The target was a PepSY domain-containing protein from Paracoccaceae, and its sequence here may represent a single domain. Its site combined a helix, neighboring strands and nearby loops, with hydrophobic side chains lying among acidic ones.

Target sequence: MKLRYIFPVALALSAGPALAERTPPAQALPLSEIVAGLEDRYDIHFIDEIEWDDDGYWEVELFTRDGAKVEIKVDPVTGKLHH

Starting minibinder, 72 residues: QYRFETDPATGILSLYLNRRGKPLVRVRESALGGHKSFSDLFKIAERVQERVPDAEDNPEEFARLFQAELAA

Computed backbone of the complex, before any changes:
């Protein structure tokens, strides 16, 4: 275990105590790396929402330059799409 | 619980730390000069959060540092 990610601490601060324990795990990628992976997959026009889902995934809503709405969940550890 | 919102009609980027709070940072997308990706914006947010770990209690300091990083 070399390095701790900042995300678990920072993300927990926005929620009440019950939601705080649902922060990304210690081995999760930085959110910036997760977003970079999405930028590789989609021609992103804008990102409407990124939320921590209580299932343990990032829930992302973004729109492509073609105007398509993309609603996906992303594994915080691998950065891969879930479902 | 970061949330980026962009308004394609106005080109304003807004960053929120919670679902119903005021935006911490609002910048005109045109002021970025096309140098920043979304990944870069989240990297800036991560770095600023390290310096302002209580961002909800200090939103003005978070916004100041975020905008300073954007201009760099």
């Amino acid at each position: 275990m070399k390095l701790r990610y900042i995300f678990p601490v920072a993300l927990a601060l926005s929620a009440g105590p019950a939601l705080a324990e649902r922060t990304p795990p210690a081995q999760a990628l930085p959110l910036s790396e997760i977003v970079a992976g999405l930028e590789d997959r989609y021609d992103i026009h804008f990102i409407d929402e990124i939320e921590w889902d209580d299932d343990g995934y990032w829930e992302v809503e973004l729109f492509t330059r073609d105007g398509a709405k993309v609603e996906i969940k992303v594994d915080p550890v691998t950065g891969k799409l879930h479902h | 619980q970061y949330r980026f919102e962009t308004d394609p009609a106005t080109g304003i980027l807004s960053l929120y730390l919670n679902r119903r709070g005021k935006p911490l940072v609002r910048v005109r997308e045109s002021a970025l000069g096309g140098h920043k990706s979304f990944s870069d914006l989240f990297k800036i947010a991560e770095r600023v959060q390290e310096r302002v770990p209580d961002a909800e209690d200090n939103p003005e300091e978070f916004a100041r540092l975020f905008q300073a990083e954007l201009a760099a």

All structures were predicted, and each statement about binding rests on a calculation from the modelled interface, not on a measurement. Each mutant was made from the best design so far, the incumbent, and compared with it. The starting design could not be placed on the target with confidence.

The first mutant combined P8I and K43A, and predicted binding was stronger. Binder Ile8, in a loop, made no consistent contact, while Ala43, in the binder's first helix, only grazed target Ser32. These sparse contacts did not explain the gain. Both edits were carried forward.

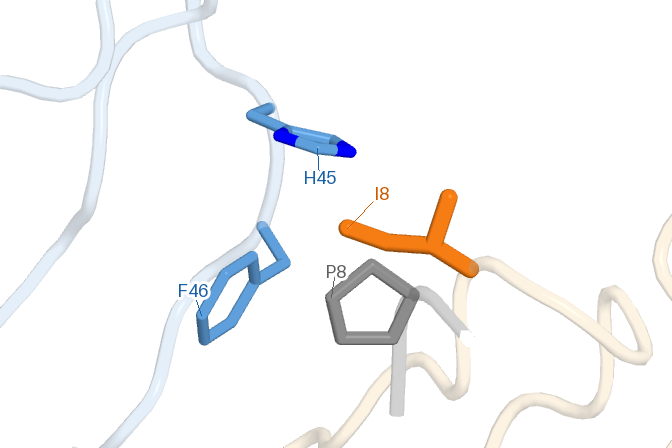
P8I beside target His45 and Phe46, with the old side chain in gray, the new one in orange and target residues in blue. The close-ups each come from a single predicted structure, whose polar contacts are dashed; the text goes by what most predictions agree on, which may be fewer bonds.

F42H with E56N was strongly disfavored by the calculation and was dropped. Binder Phe42 had rested against target Leu31, Ser32, Val35 and Ile50, whereas binder Glu56 had no regular partner. The mutant had no reliable placement. Polar histidine probably suited that largely hydrophobic patch poorly, although the edits were not tested separately.

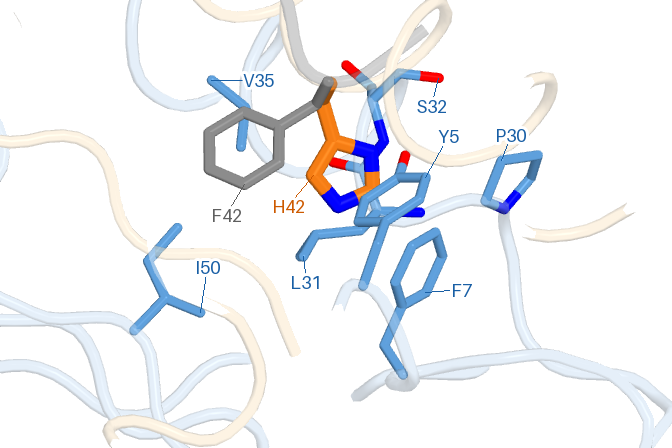
F42H laid onto the earlier pose, with target Leu31, Ser32, Val35 and Ile50.

After R3M and A45R, predicted affinity was about the same. Binder Arg3 had leaned on target Glu49, a contact that methionine gave up, and binder position 45 had no lasting contact with either side chain. The binder shifted without benefit, so the incumbent stayed.

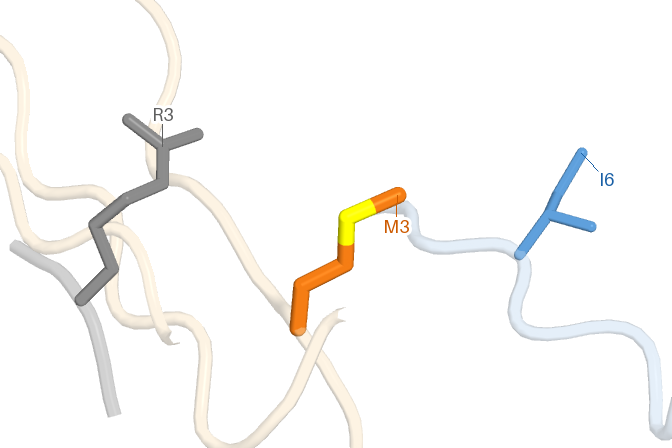
R3M near target Ile6, with the old binder laid onto the new pose.

With S39M and E56W, the modelled interaction got much weaker. Binder Ser39 had sat against target Val35 and Ala36 and hydrogen-bonded to target Glu39. Methionine is longer and lacks a hydroxyl, which may explain why no convincing pose emerged, though the new tryptophan could also have contributed. Neither edit was kept.

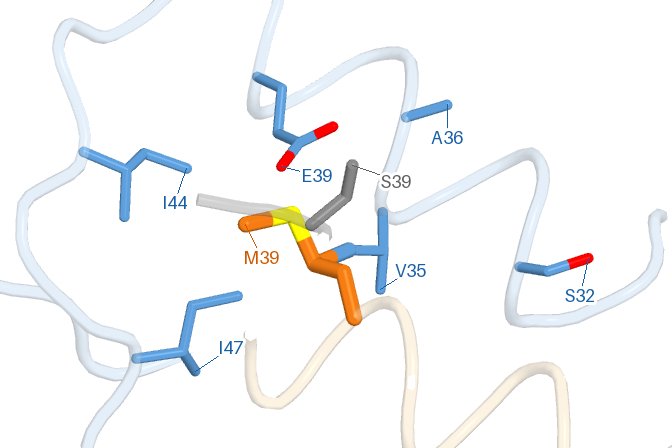
S39M with target Ser32, Val35, Ala36 and Glu39.

P23K alone was computed to be neutral and was not retained. The pose moved, but neither proline nor lysine at this binder loop position engaged the target consistently.

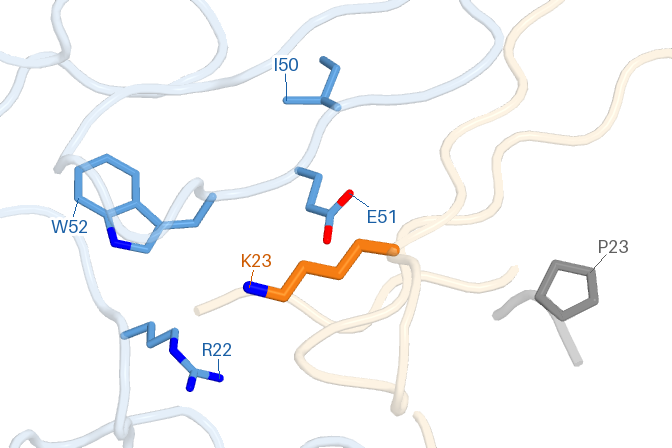
P23K with target Arg22, Ile50, Glu51 and Trp52, the old binder laid onto the new pose.

Y2F increased predicted affinity and entered the incumbent. Binder Tyr2 had lain against target Phe7; in a shifted pose, Phe2 lightly touched target Leu31, Ile50 and Trp58. Binder Phe4 now met target Ile47 and formed a backbone-to-backbone hydrogen bond with target Ile50, the kind that pairs strands. Meanwhile, binder Phe38 lost its packing against target Glu39, and binder Glu5 approached the similarly charged target Glu49. Removing the hydroxyl plausibly let the binder's first strand settle beside a hydrophobic surface, outweighing those apparent costs.

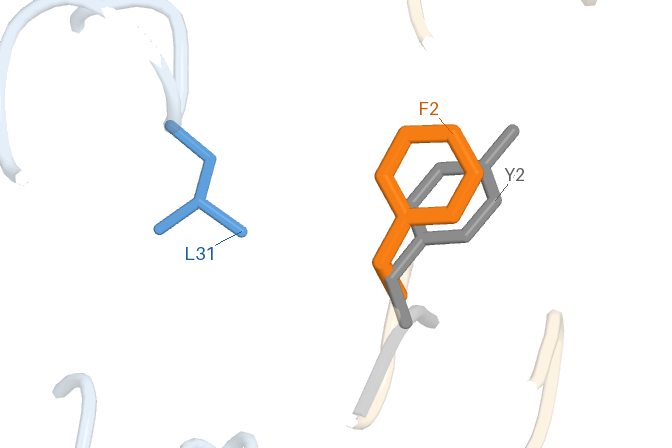
Y2F near target Leu31, with the old binder laid onto the new pose.

F4L with K22R left predicted binding essentially unchanged, and the pair was set aside. Binder Leu4 preserved both the packing against target Ile47 and the main-chain bond to target Ile50, suggesting that neither needed an aromatic ring. Binder position 22 remained unengaged, and binder Thr6 lost its packing against target Phe46.

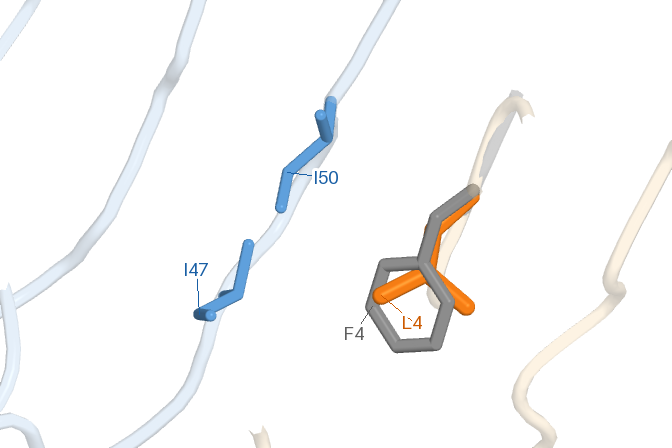
F4L with target Ile47 and Ile50.

The next mutant carried F4L, E5R, L13I and S37G, and was computed to be favorable. Binder Arg5 replaced the like-charge encounter at target Glu49 with packing and a salt bridge. Binder Leu4 held the backbone bond to target Ile50 but no longer packed against Ile47. Binder position 13 still had no regular partner, and Gly37, like the serine before it, only brushed target Glu39. The charge reversal was the most visible change, but that did not establish it as the cause. All four edits were adopted.

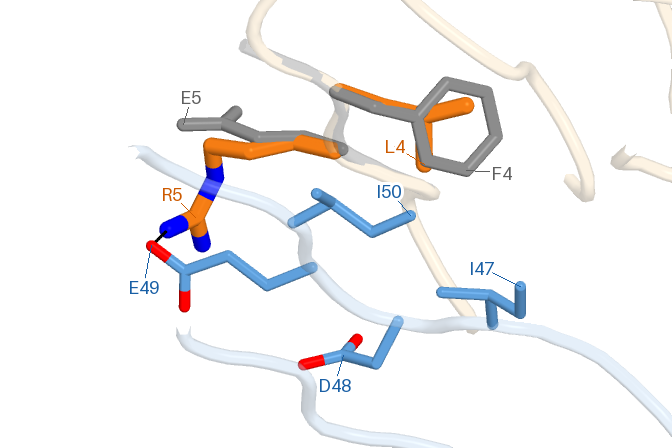
F4L and E5R with target Ile47, Asp48, Glu49 and Ile50.

When N18L and L41I were introduced, the modelled interaction got stronger, giving a new incumbent. Binder Asn18 had made no stable contact, but Leu18 nestled against target Thr23, Trp52 and Trp58. Binder position 41 remained unengaged. Binder Arg3 and Arg5 gained salt bridges to target Glu51, while binder Arg19 lost its bridge to target Asp54. Covering the tryptophans with a nonpolar side chain was a likely benefit, though N18L was not isolated.

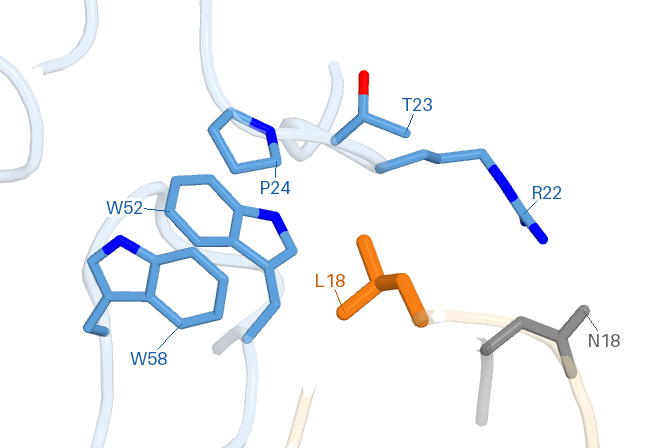
N18L with target Thr23, Trp52 and Trp58.

Q1M with F42S sharply decreased predicted affinity and was discarded. Binder Gln1 had touched target Pro24, and binder Phe42 had covered target Leu31, Ser32, Val35 and Ile50. No trustworthy pose remained. Together with the histidine mutant, this suggested that the patch needed a large nonpolar partner, although each result involved a second edit.

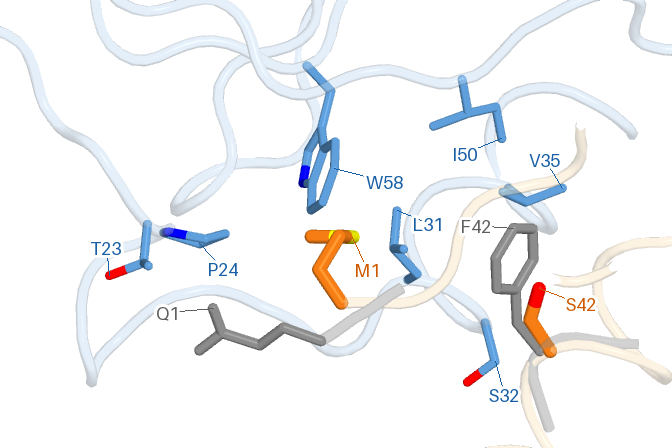
F42S and Q1M laid onto the earlier pose, with target Pro24, Leu31, Ser32, Val35 and Ile50.

G37N and F38M made no appreciable difference to predicted binding. Binder Asn37 added packing and a hydrogen bond to target Glu39. Binder Met38 kept the backbone bond to that glutamate and the contact with target Ile47, but lost target Phe46; binder Leu4 also regained Ile47. Gains and losses may have cancelled, and the incumbent stood.

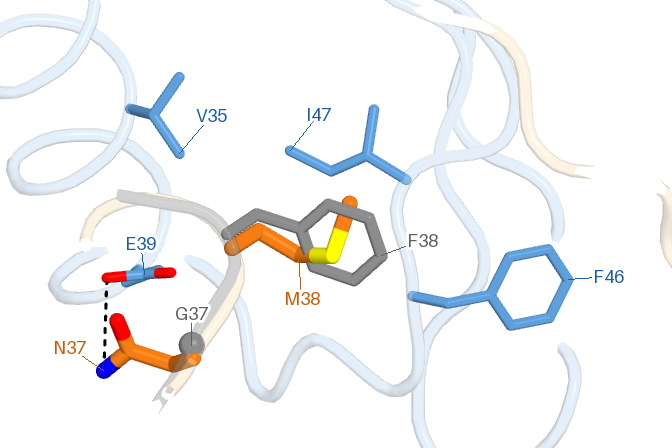
F38M and G37N with target Val35, Glu39, Phe46 and Ile47.

T6I paired with R19N was computed to be highly unfavorable and went no further. Binder Thr6 had packed against target Phe46, hydrogen-bonded to the backbone of target Ile47 and paired its own backbone with that of target Asp48. Binder Arg19 had only skimmed target Arg22 and Thr23. The mutant could not be positioned reliably. Isoleucine branches like threonine but has no hydroxyl, so losing the bond to Ile47 was a reasonable, unproven explanation.

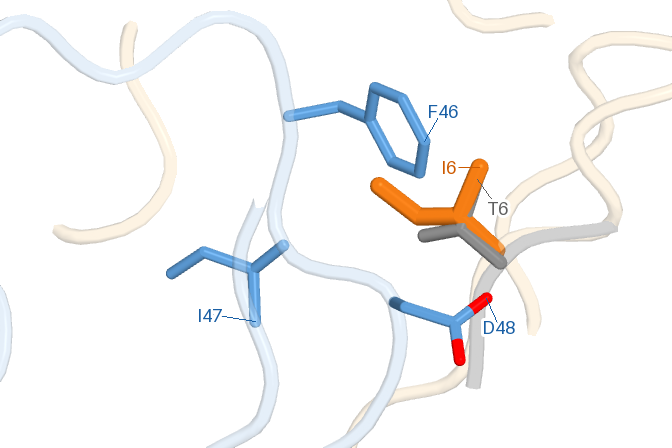
T6I laid onto the earlier pose, with target Phe46, Ile47 and Asp48.

Q1N and T10A were favored by the calculation and carried forward. Binder Asn1 touched target Pro24 as glutamine had, and binder position 10 had no steady partner before or after. The contacts left this gain unexplained.

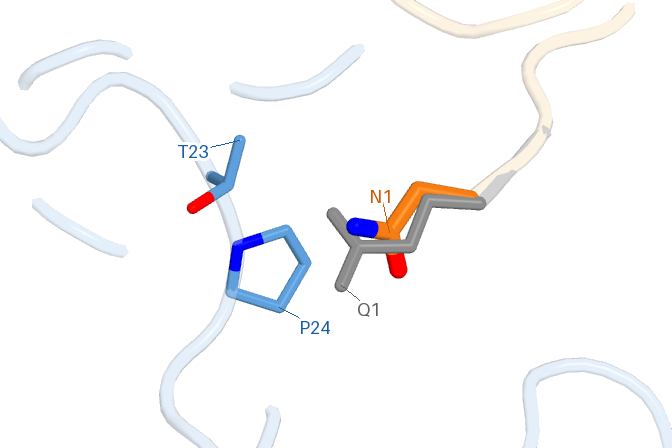
Q1N with target Thr23 and Pro24.

Following G21E and E29L, predicted binding was stronger, and both joined the incumbent. Neither binder position had engaged the target consistently; Glu21 still did not, while Leu29 just reached target Phe46. Binder Arg19 also recovered its salt bridge to target Asp54. Either contact might have helped, but the edits could not be credited separately.

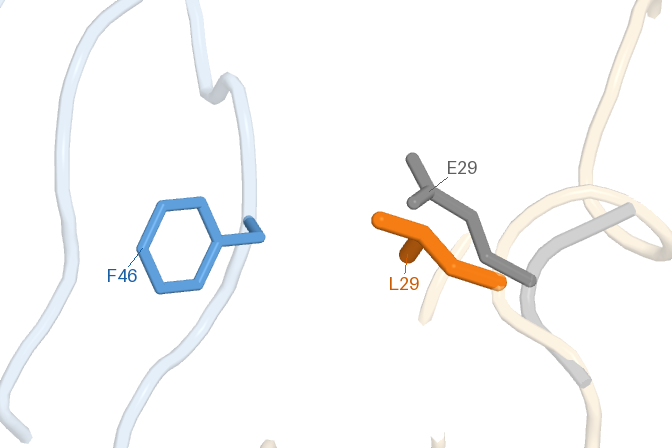
E29L beside target Phe46.

F2Y with E46R made the modelled interaction far weaker and was rejected. Binder Glu46 had hydrogen-bonded to the backbone of target Leu31 and Ser32, and to the Ser32 side chain. A carboxylate can accept bonds from exposed amides at the start of a helix, a role arginine's side chain cannot fill. That may be why no dependable pose was found. However, binder Phe2, lightly touching target Leu31 and Trp58, had also reverted to the less favored tyrosine.

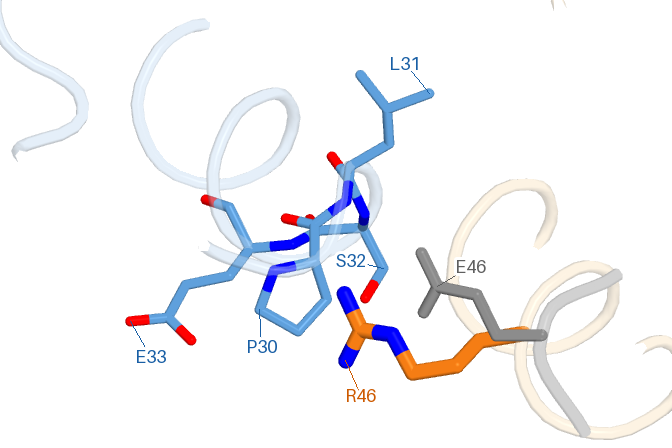
E46R laid onto the earlier pose, with target Pro30, Leu31, Ser32 and Glu33.

With L18N and L24F, predicted affinity decreased greatly, so the incumbent remained. Binder Asn18 gave up leucine's contacts with target Thr23, Trp52 and Trp58, while binder position 24 stayed unengaged. The bridges from binder Arg3 and Arg5 to target Glu51 disappeared, as did the bond from binder Arg19 to the backbone of target Arg22. This mirrored the earlier N18L mutant and strengthened the inference that Leu18 anchored the region.

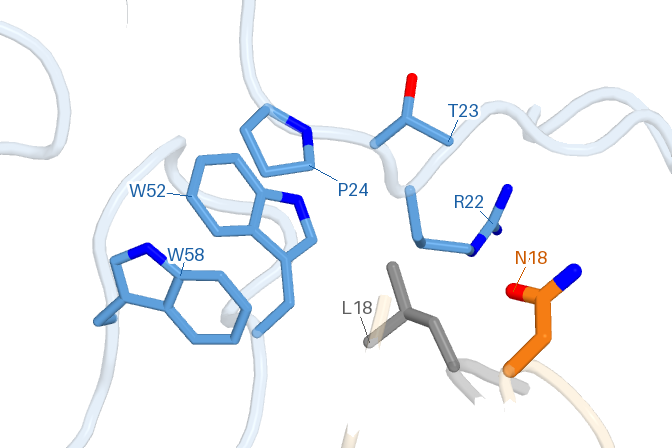
L18N with target Arg22, Thr23, Trp52 and Trp58.

N1I plus F38V was heavily disfavored by the calculation and was not kept. Binder Ile1 touched target Thr23 as well as Pro24. Binder Val38 retained target Ile47 and the backbone bond to target Glu39, but exchanged Phe46 for Val35. Elsewhere, binder Leu18 lost target Trp58, and binder Arg19 lost its bonds to target Arg22 and Asp54. Because the Met38 mutant had surrendered Phe46 without an overall penalty, that loss alone was a doubtful explanation; the disturbed loop contacts may have mattered more.

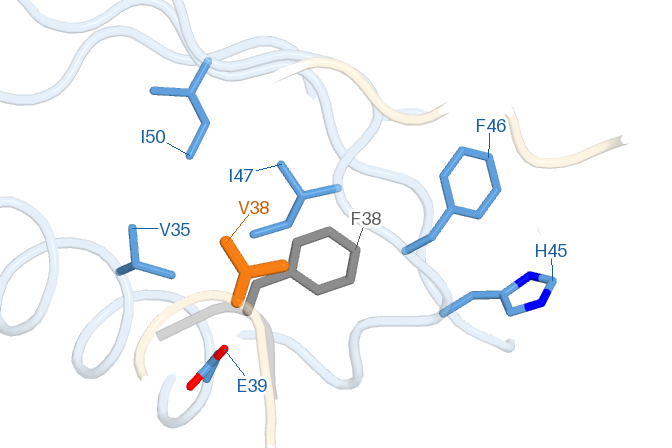
F38V with target Val35, Glu39, Phe46 and Ile47.

R5A on its own left predicted affinity about level and was not adopted. Binder Ala5 only grazed target Asp48 and Glu49, where arginine had formed salt bridges with Glu49 and Glu51. Those bridges apparently added little, perhaps because pairing charges also costs them favorable interactions with water.

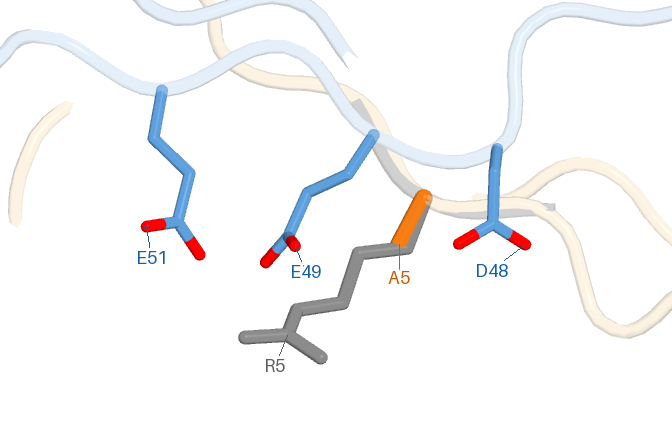
R5A with target Asp48, Glu49 and Glu51.

R5E with A72Q was computed to be roughly neutral, leaving the incumbent in place. Binder Glu5 again sat near the negative target Glu49, binder Arg3 lost its bridge to target Glu51, and binder Leu18 lost target Thr23. Binder position 72 had no regular contact in either form. Tolerance of this reversal suggested that charge at position 5 did not by itself explain the earlier four-edit gain.

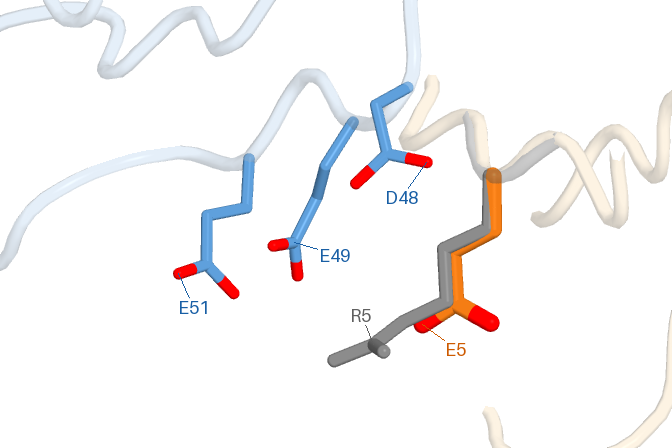
R5E with target Asp48, Glu49 and Glu51.

The best design overall was the incumbent established by G21E and E29L, with far stronger predicted binding than the start. It carried Q1N, Y2F, F4L, E5R, P8I, T10A, L13I, N18L, G21E, E29L, S37G, L41I and K43A.

Final sequence: NFRLRTDIAAGIISLYLLRREKPLVRVRLSALGGHKGFSDIFAIAERVQERVPDAEDNPEEFARLFQAELAA

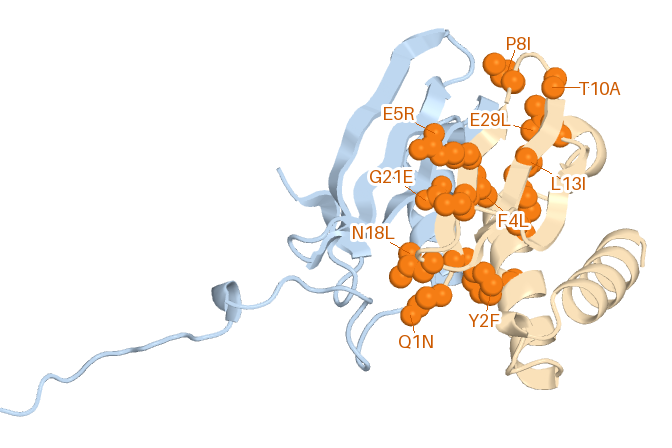
The final complex, with the target in pale blue, the binder in pale orange and side chains that differ from the start as orange spheres.

The predictions favored a binder whose first strand paired with the backbone of target Ile50 and Asp48 through positions 4 and 6. On that strand they preferred phenylalanine to tyrosine at 2, accepted leucine or phenylalanine at 4, and appeared to favor threonine at 6. Position 5 tolerated positive, neutral and negative side chains. In the binder's loops, Leu18 covered target Trp52 and Trp58, Arg19 reached target Arg22 and Asp54, and Ile8 ended up against target Phe46.

On the binder's first helix, the favored arrangement placed a sizeable hydrophobic residue at 38 against target Ile47, small Ser39 beside target Glu39, Phe42 over target Leu31, Val35 and Ile50, and Glu46 at the backbone of target Leu31 and Ser32. Although the evidence came from paired edits, the predictions argued against polar residues at binder positions 18 and 42, valine at 38, bulk at 39, a positive charge at 46 and loss of the hydroxyl at 6.